# Designing a nanobody against a Spounavirinae DNA glycosylase

The target was a protein from unclassified Spounavirinae with deaminated base DNA N-glycosylase activity, or possibly one domain of it.

Target sequence: MSNMKRARYQRPDKRNLKPLEVRVKGNRLTLTLGADDPKHLNDEYADKVAKTIAKRKGFRKNRGRDSVKVFGQNYLAQRTYYYER

Starting nanobody, numbered sequentially: QVQLQESGGGLVQAGGSLRLSCVASGRTTSSDLMVWFRQAPGKERKFVAAIAELGTFYAESVKGRFTISRDNAKNTVHLQMNSLKPEDTAVYYCHSRELRGSSGYWGKGTQVTVSS

Predicted starting complex, target first:
């Protein structure tokens, strides 16, 4: 457990990064994450959060992600990820 | 076309509470992002809180005091406002956004006035 202690003390909500929507259709999962700062969606941590959510639902095959979308007046940003079983 | 109607505004003393409601009608989905904004006189509209299907977001100035929630059966979003302060005085607007689209809609607003 060398460096994992520091990672375990960093809570997911510290970046205010959370799922907005998860959709499952057949073999495909579509996952949209949101954040109040778009830089947190361009961070590899966001990719890890998406992977963890998809893996928990049985979807391990990464099929890409969209560009970060910022809502008008910069109040929120989102990024959509695509997975298959 | 989505129409949004806010209600629940009014006059309240500092430290008090109000509960705002926003009823959506027309073509809506539970996937839409629902947002509260507020606008004080002479200032720009500012974000207050947002609710998506799975998560919520708050402006720092309202965290711990305001709670956004939704009732999908009634197509209604609520903003519970506690520990109100005079600086919370504003017109509060409900806003609807598609997550995977470009459409957005605004309500007409409801006045909240917090007296000292």
């Amino acid at each position: 457990m060398s460096n994992m202690k520091r990672a375990r003390y960093q809570r997911p909500d510290k970046r205010n990064l959370k799922p907005l929507e998860v959709r499952v259709k057949g073999n495909r999962l579509t996952l949209t994450l949101g954040a109040d700062d778009p830089k947190h969606l361009n961070d590899e941590y966001a990719d890890k959060v998406a992977k963890t959510i998809a893996k928990r639902k049985g979807f391990r095959k990464n099929r890409g992600r969209d560009s970060v979308k910022v809502f008008g007046q910069n109040y929120l940003a989102q990024r959509t990820y695509y997975y298959e079983r | 076309q989505v129409q949004l109607q806010e209600s629940g505004g009014g006059l309240v003393q500092a430290g008090g509470s109000l509960r705002l409601s926003c009823v959506a009608s027309g073509r809506t989905t539970s996937s839409d992002l629902m947002v509260w904004f507020r606008q004080a006189p002479g200032k720009e509209r500012k974000f207050v809180a947002a609710i998506a299907e799975l998560g919520t977001f708050y402006a720092e100035s309202v965290k711990g005091r305001f709670t956004i929630s939704r009732d999908n059966a009634k197509n209604t979003v609520h903003l519970q406002m506690n520990s109100l302060k005079p600086e919370d005085t504003a017109v509060y607007y409900c806003h609807s956004r598609e997550l995977r689209g470009s459409s957005g809609y605004w309500g007409k607003g409801t006045q909240v006035t917090v007296s000292s």

Every structure here, and every gain, loss or tie, was computed rather than measured.

## Leu54Ala and His95Asn

We began with two swaps in the binder. Leu54, in CDR2, lay along the target strand from Pro19 to Val22, hydrogen-bonding backbone to backbone with Leu20. His95, in CDR3, grazed the target's Tyr75.

With both swaps, the complex was predicted to be less stable. Ala54 reached only Pro19, Asn95 touched nothing steadily, and the binder's Glu53 lost its salt bridge to the target's Arg23. Alanine was probably too short to cover the strand, though the swaps were not separated.

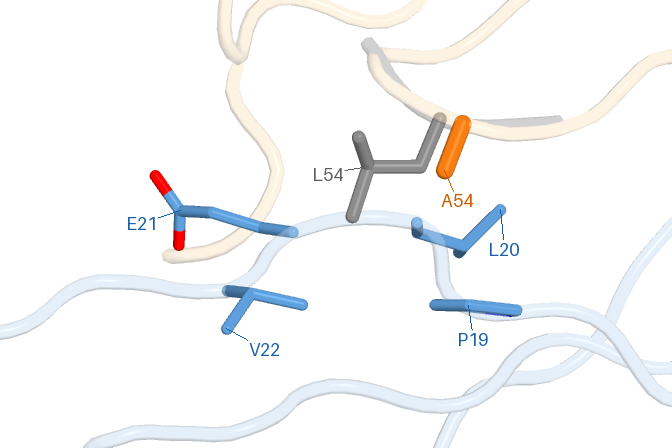
Leu54Ala beside target Pro19 to Val22, with the old side chain gray, the new one orange and target residues blue. These views use one predicted model apiece and draw its polar contacts as dashes; some don't hold up in repeat predictions, and the text doesn't count them.

## Leu33Asp, Glu98Val and Gly101Trp

The binder's Leu33, in CDR1, sat against a hydrophobic target patch of Phe71, Tyr75 and Leu76. In CDR3, Glu98 brushed the target's Lys69 and Phe71, and Gly101's backbone hydrogen-bonded to Lys69.

According to the model, these swaps sharply decreased binding. No reliable pose emerged. Burying a charge in that greasy patch was one plausible cause, and crowding by tryptophan another.

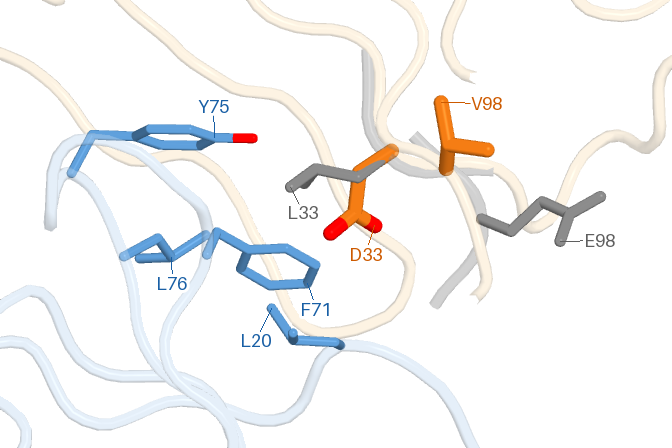
Leu33Asp and Glu98Val laid onto the earlier pose, with target Leu20, Phe71, Tyr75 and Leu76.

## Phe57Leu

The binder's Phe57, in CDR2, spread its ring across target Asn16, Lys18, Leu20, Gly34, Ala35 and Leu76.

The prediction for Phe57Leu was a probable impairment. Leucine lost both target leucines, the pose shifted, and the binder's Leu33 left Phe71 and Tyr75. The broad ring apparently helped seat the whole nanobody.

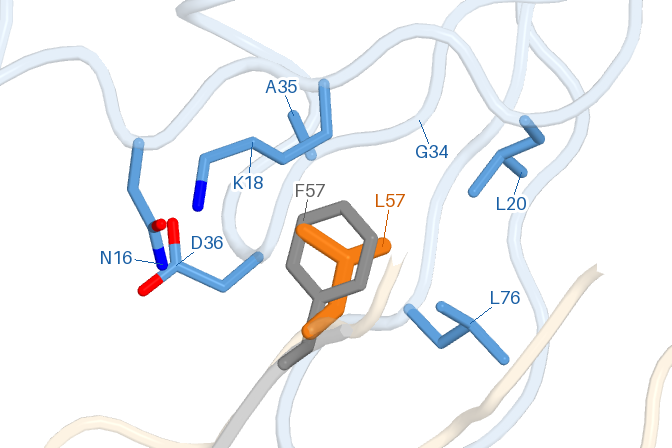
Phe57Leu among target residues including Lys18, Leu20, Gly34 and Leu76.

## Leu54Trp and Arg100Lys

This design changed the binder's strand-covering Leu54 and its Arg100, in CDR3, which formed a salt bridge with the target's Glu21.

Judged against the incumbent, still our starting design, its predicted hold was far looser. The model could not place it with confidence. Tryptophan may have been too bulky, or lysine a poor substitute for arginine's forked tip.

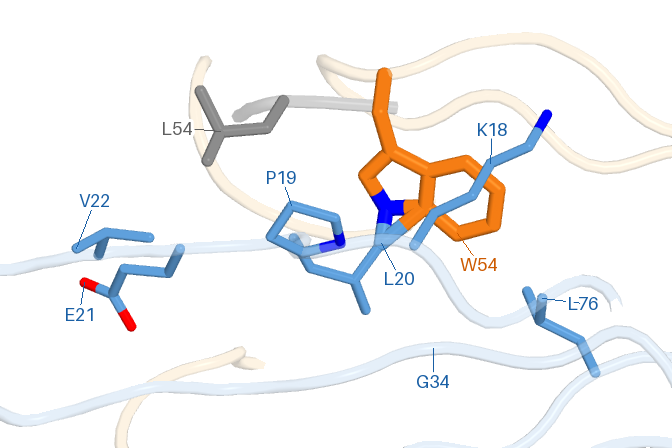
Leu54Trp with target residues including Pro19, Leu20, Glu21 and Val22.

## Ser31Tyr, Ala50Val and Glu53Leu

The binder's Ser31, in CDR1, hydrogen-bonded to target Glu21 and Arg23, while Ala50 had no stable contact. Glu53, in CDR2, paired its backbone with the target's Leu20 and bridged to Arg23, but sat near Glu21's like charge.

Once these swaps were introduced, the modelled interaction stayed about the same, and the incumbent remained. Tyr31 and Val50 made no lasting contacts. Leu53 kept the backbone bond and leaned on Glu21, so relief from repulsion may have offset the lost polar bonds.

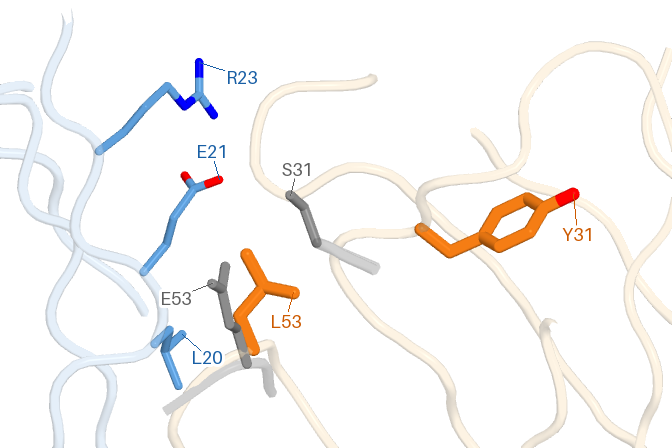
Glu53Leu and Ser31Tyr near target Leu20, Glu21 and Arg23.

## Gly55Ser and Glu98Leu

The binder's Gly55, in CDR2, only skimmed target Lys18 and Pro19, much as Glu98 skimmed Lys69 and Phe71.

With this pair, the complex was predicted to be more stable, and the design became the incumbent. Ser55 rested against Lys18 and hydrogen-bonded to Pro19's backbone, while Leu98 stayed peripheral. The new bond offered a likely explanation, though either swap could have contributed. The gain came despite the binder's Ser31 losing its bond to Glu21, and Leu33 leaving Tyr75.

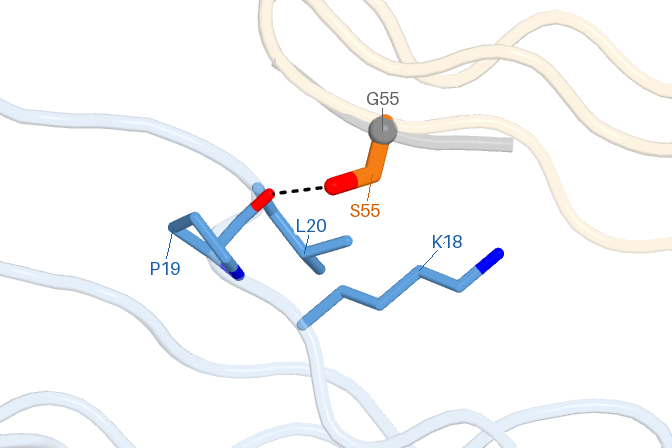
Gly55Ser beside target Lys18, Pro19 and Leu20.

## Arg97Gln

The binder's Arg97, in CDR3, lay against the target's Phe71, with its positive charge close to Lys69.

According to the model, Arg97Gln increased binding, and it was carried forward. Glutamine kept the Phe71 contact, and the binder's Leu33 regained Tyr75. Removing the repulsion while preserving the packing probably accounted for the gain.

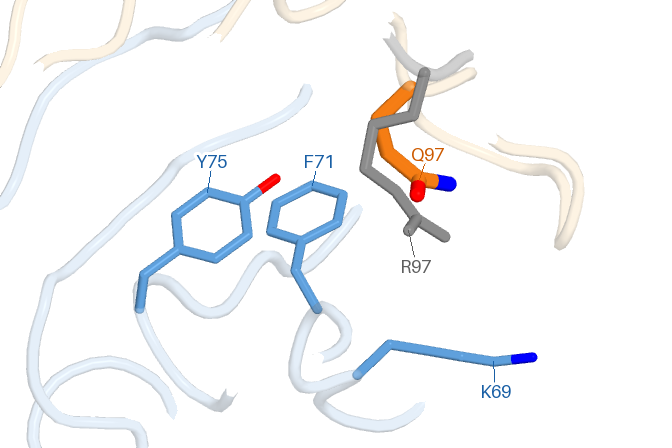
Arg97Gln with target Lys69, Phe71 and Tyr75.

## Thr28Ile, Ser103Glu and Gly104Glu

None of these binder residues, Thr28 in CDR1 or Ser103 and Gly104 in CDR3, touched the target consistently.

The computed verdict was a probable improvement, and all three joined the incumbent. The new side chains made no steady contacts either, although the binder's Ser30 and Ser31 gained hydrogen bonds to the target's Glu21. Any effect seemed indirect, and the contacts did not reveal which swap mattered.

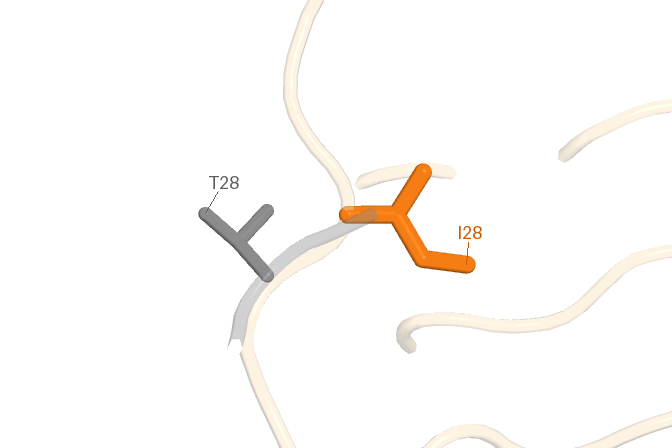
Thr28Ile, with no target residue close enough to be drawn.

## Thr56Asp

The binder's Thr56, in CDR2, used its backbone to hydrogen-bond to the target's Lys18.

Against the incumbent, the variant's predicted hold was neither firmer nor looser, so threonine stayed. Aspartate kept the same bond and formed no salt bridge. A backbone contact presumably cared little about this change of side chain.

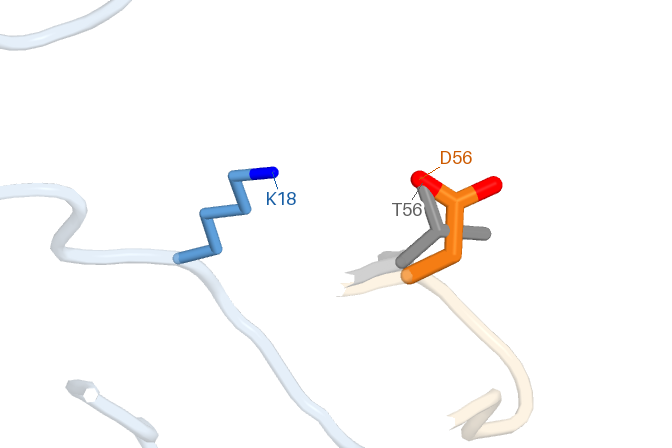
Thr56Asp next to target Lys18.

## Ser30Tyr, Ser31Gly and Ser55Gly

The binder's Ser30 and Ser31 both hydrogen-bonded to the target's Glu21, while Ser55 engaged Lys18 and Pro19.

Once all three were replaced, the modelled interaction weakened greatly. Tyr30 and Gly31 lost steady contact, Gly55 merely brushed the strand, and the binder's Arg100 lost bonds to target Thr32 and Gln78. Stripping several hydrogen bonds together was the likely cost.

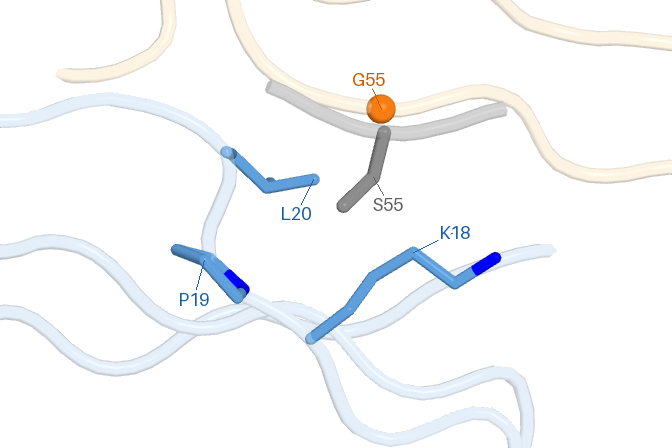
Ser55Gly beside target Lys18, Pro19 and Leu20.

## Gly101Asn

The binder's Gly101 met the target through a backbone hydrogen bond to Lys69.

With asparagine there, the complex was predicted to be less stable. That bond survived, but the binder's Ser30 lost its bond to Glu21 and Arg100 left Thr30, while other packing appeared. Glycine may have allowed a loop shape that larger residues disturbed.

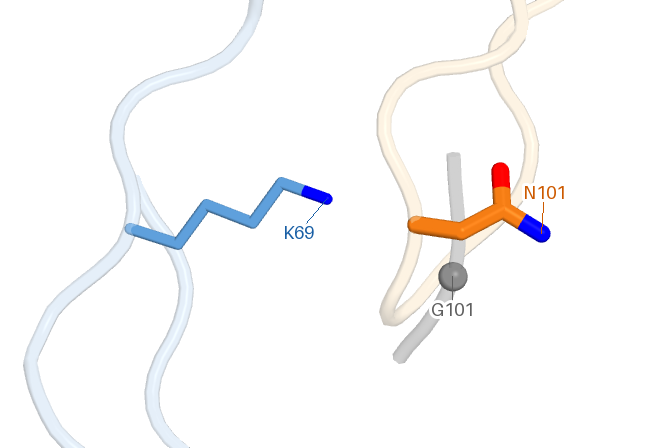
Gly101Asn next to target Lys69.

## Ser31Phe, Leu98Glu and Arg100Ser

The binder's Ser31 bonded to the target's Glu21, and Leu98 grazed Lys69. Arg100, though near the positive Arg23, bridged to Glu21, lay against Thr30 and Thr80, and hydrogen-bonded to Thr32 and Gln78.

According to the model, these swaps decreased binding. Phe31 touched Arg23 instead, Glu98 remained marginal, and Ser100 held nothing steadily. Losing arginine's reach probably hurt, alongside the lost serine bonds.

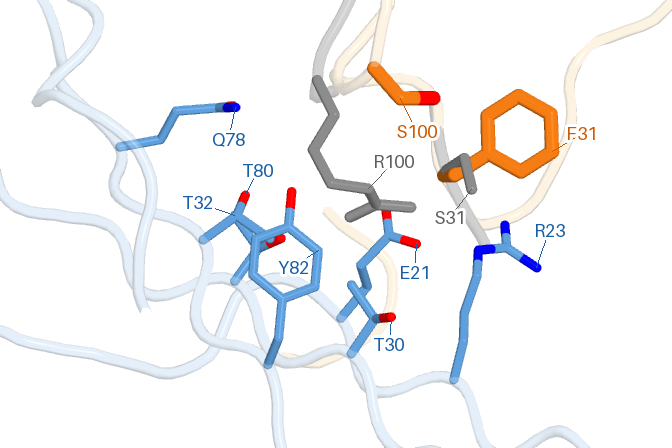
Arg100Ser and Ser31Phe with target residues including Glu21, Arg23, Thr32 and Gln78.

## Ser31Thr, Leu33Val and Ser55Asp

These swaps altered the binder's Ser31 at target Glu21, Leu33 on the hydrophobic patch, and Ser55 at Lys18 and Pro19.

The prediction was a severe impairment, with no dependable pose. Valine might have fallen short of the patch, and aspartate could not have donated serine's bond to a backbone carbonyl, but the cause stayed unresolved.

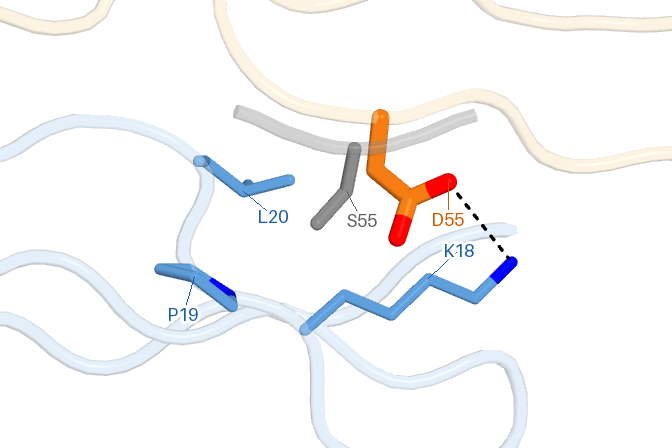
Ser55Asp beside target Lys18, Pro19 and Leu20.

## Leu33Trp and Arg100Gln

Here the binder's Leu33 started against target Phe71, Tyr75 and Leu76, and Arg100 within its network around Glu21.

Judged against the incumbent, the variant's predicted hold was much looser. Trp33 left Tyr75, reached Leu20 and Gly34, and hydrogen-bonded to Gln78, while Gln100 hardly met Glu21. The pose shifted, suggesting that the large ring displaced the binder, the missing salt bridge released it, or both.

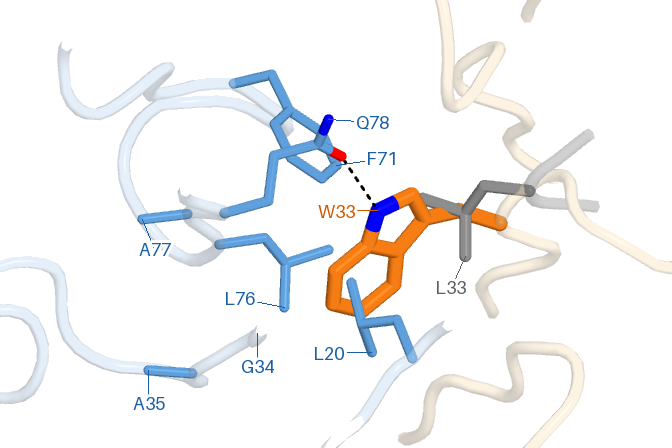
Leu33Trp among target residues including Leu20, Phe71, Leu76 and Gln78.

## Ser31Leu

The binder's Ser31 bonded to the target's Glu21 through both backbone and side chain.

Once leucine was introduced, the modelled interaction weakened. Leu31 found no steady partner, and the binder's Ser30 also lost its Glu21 bond. Serine seemed to support this pair of contacts. Tyrosine had been tolerated earlier, but with other swaps and before Ser30 was engaged.

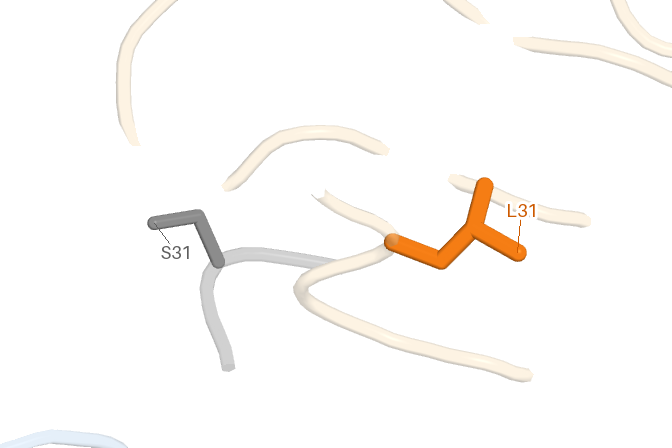
Ser31Leu, with the old binder laid onto the new pose and no target residue close enough to be drawn.

## Ser31Thr, Leu33Asp and Gln97Asn

The binder's Ser31 held the target's Glu21, Leu33 covered the hydrophobic patch, and Gln97 touched Phe71.

With these swaps, the complex was predicted to be far less stable, and no trustworthy pose appeared. Aspartate against the patch was again a suspect, although both designs containing Ser31Thr had also lost their pose.

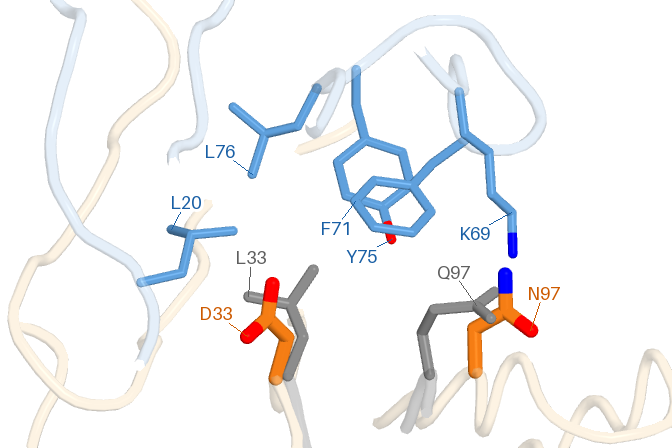
Leu33Asp and Gln97Asn laid onto the earlier pose, with target residues including Lys69, Phe71, Tyr75 and Leu76.

## What this target wants from a binder

The best design carried Thr28Ile, Gly55Ser, Arg97Gln, Glu98Leu, Ser103Glu and Gly104Glu. Its predicted binding was far better than the start's, with a confidently modelled interface.

Final sequence: QVQLQESGGGLVQAGGSLRLSCVASGRITSSDLMVWFRQAPGKERKFVAAIAELSTFYAESVKGRFTISRDNAKNTVHLQMNSLKPEDTAVYYCHSQLLRGSEEYWGKGTQVTVSS

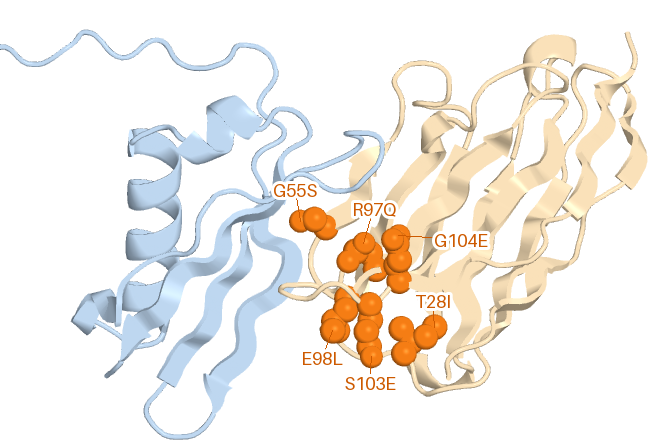
The final complex, with the target pale blue, the binder pale orange and side chains that differ from the start as orange spheres.

Along the target's Lys18 to Val22 strand, the predictions favored backbone pairing from binder positions 53 and 54, leucine at 54, a small hydrogen-bond donor at 55 and an aromatic ring at 57. At the target's Phe71, Tyr75 and Leu76 patch, they favored the binder's Leu33, flanked by Val35, Phe37 and Phe47. Near the target's Lys69, they favored neutral glutamine at 97 and glycine at 101, and around Glu21, serines at 30 and 31 with arginine at 100.

They argued against a positive charge at binder position 97, shrinking Phe57 or making Ser31 a leucine. Every design that replaced the binder's Leu33, Leu54 or Arg100 also fared worse, although always with other swaps. The predictions favored keeping those anchors and refining the charges and hydrogen bonds around them.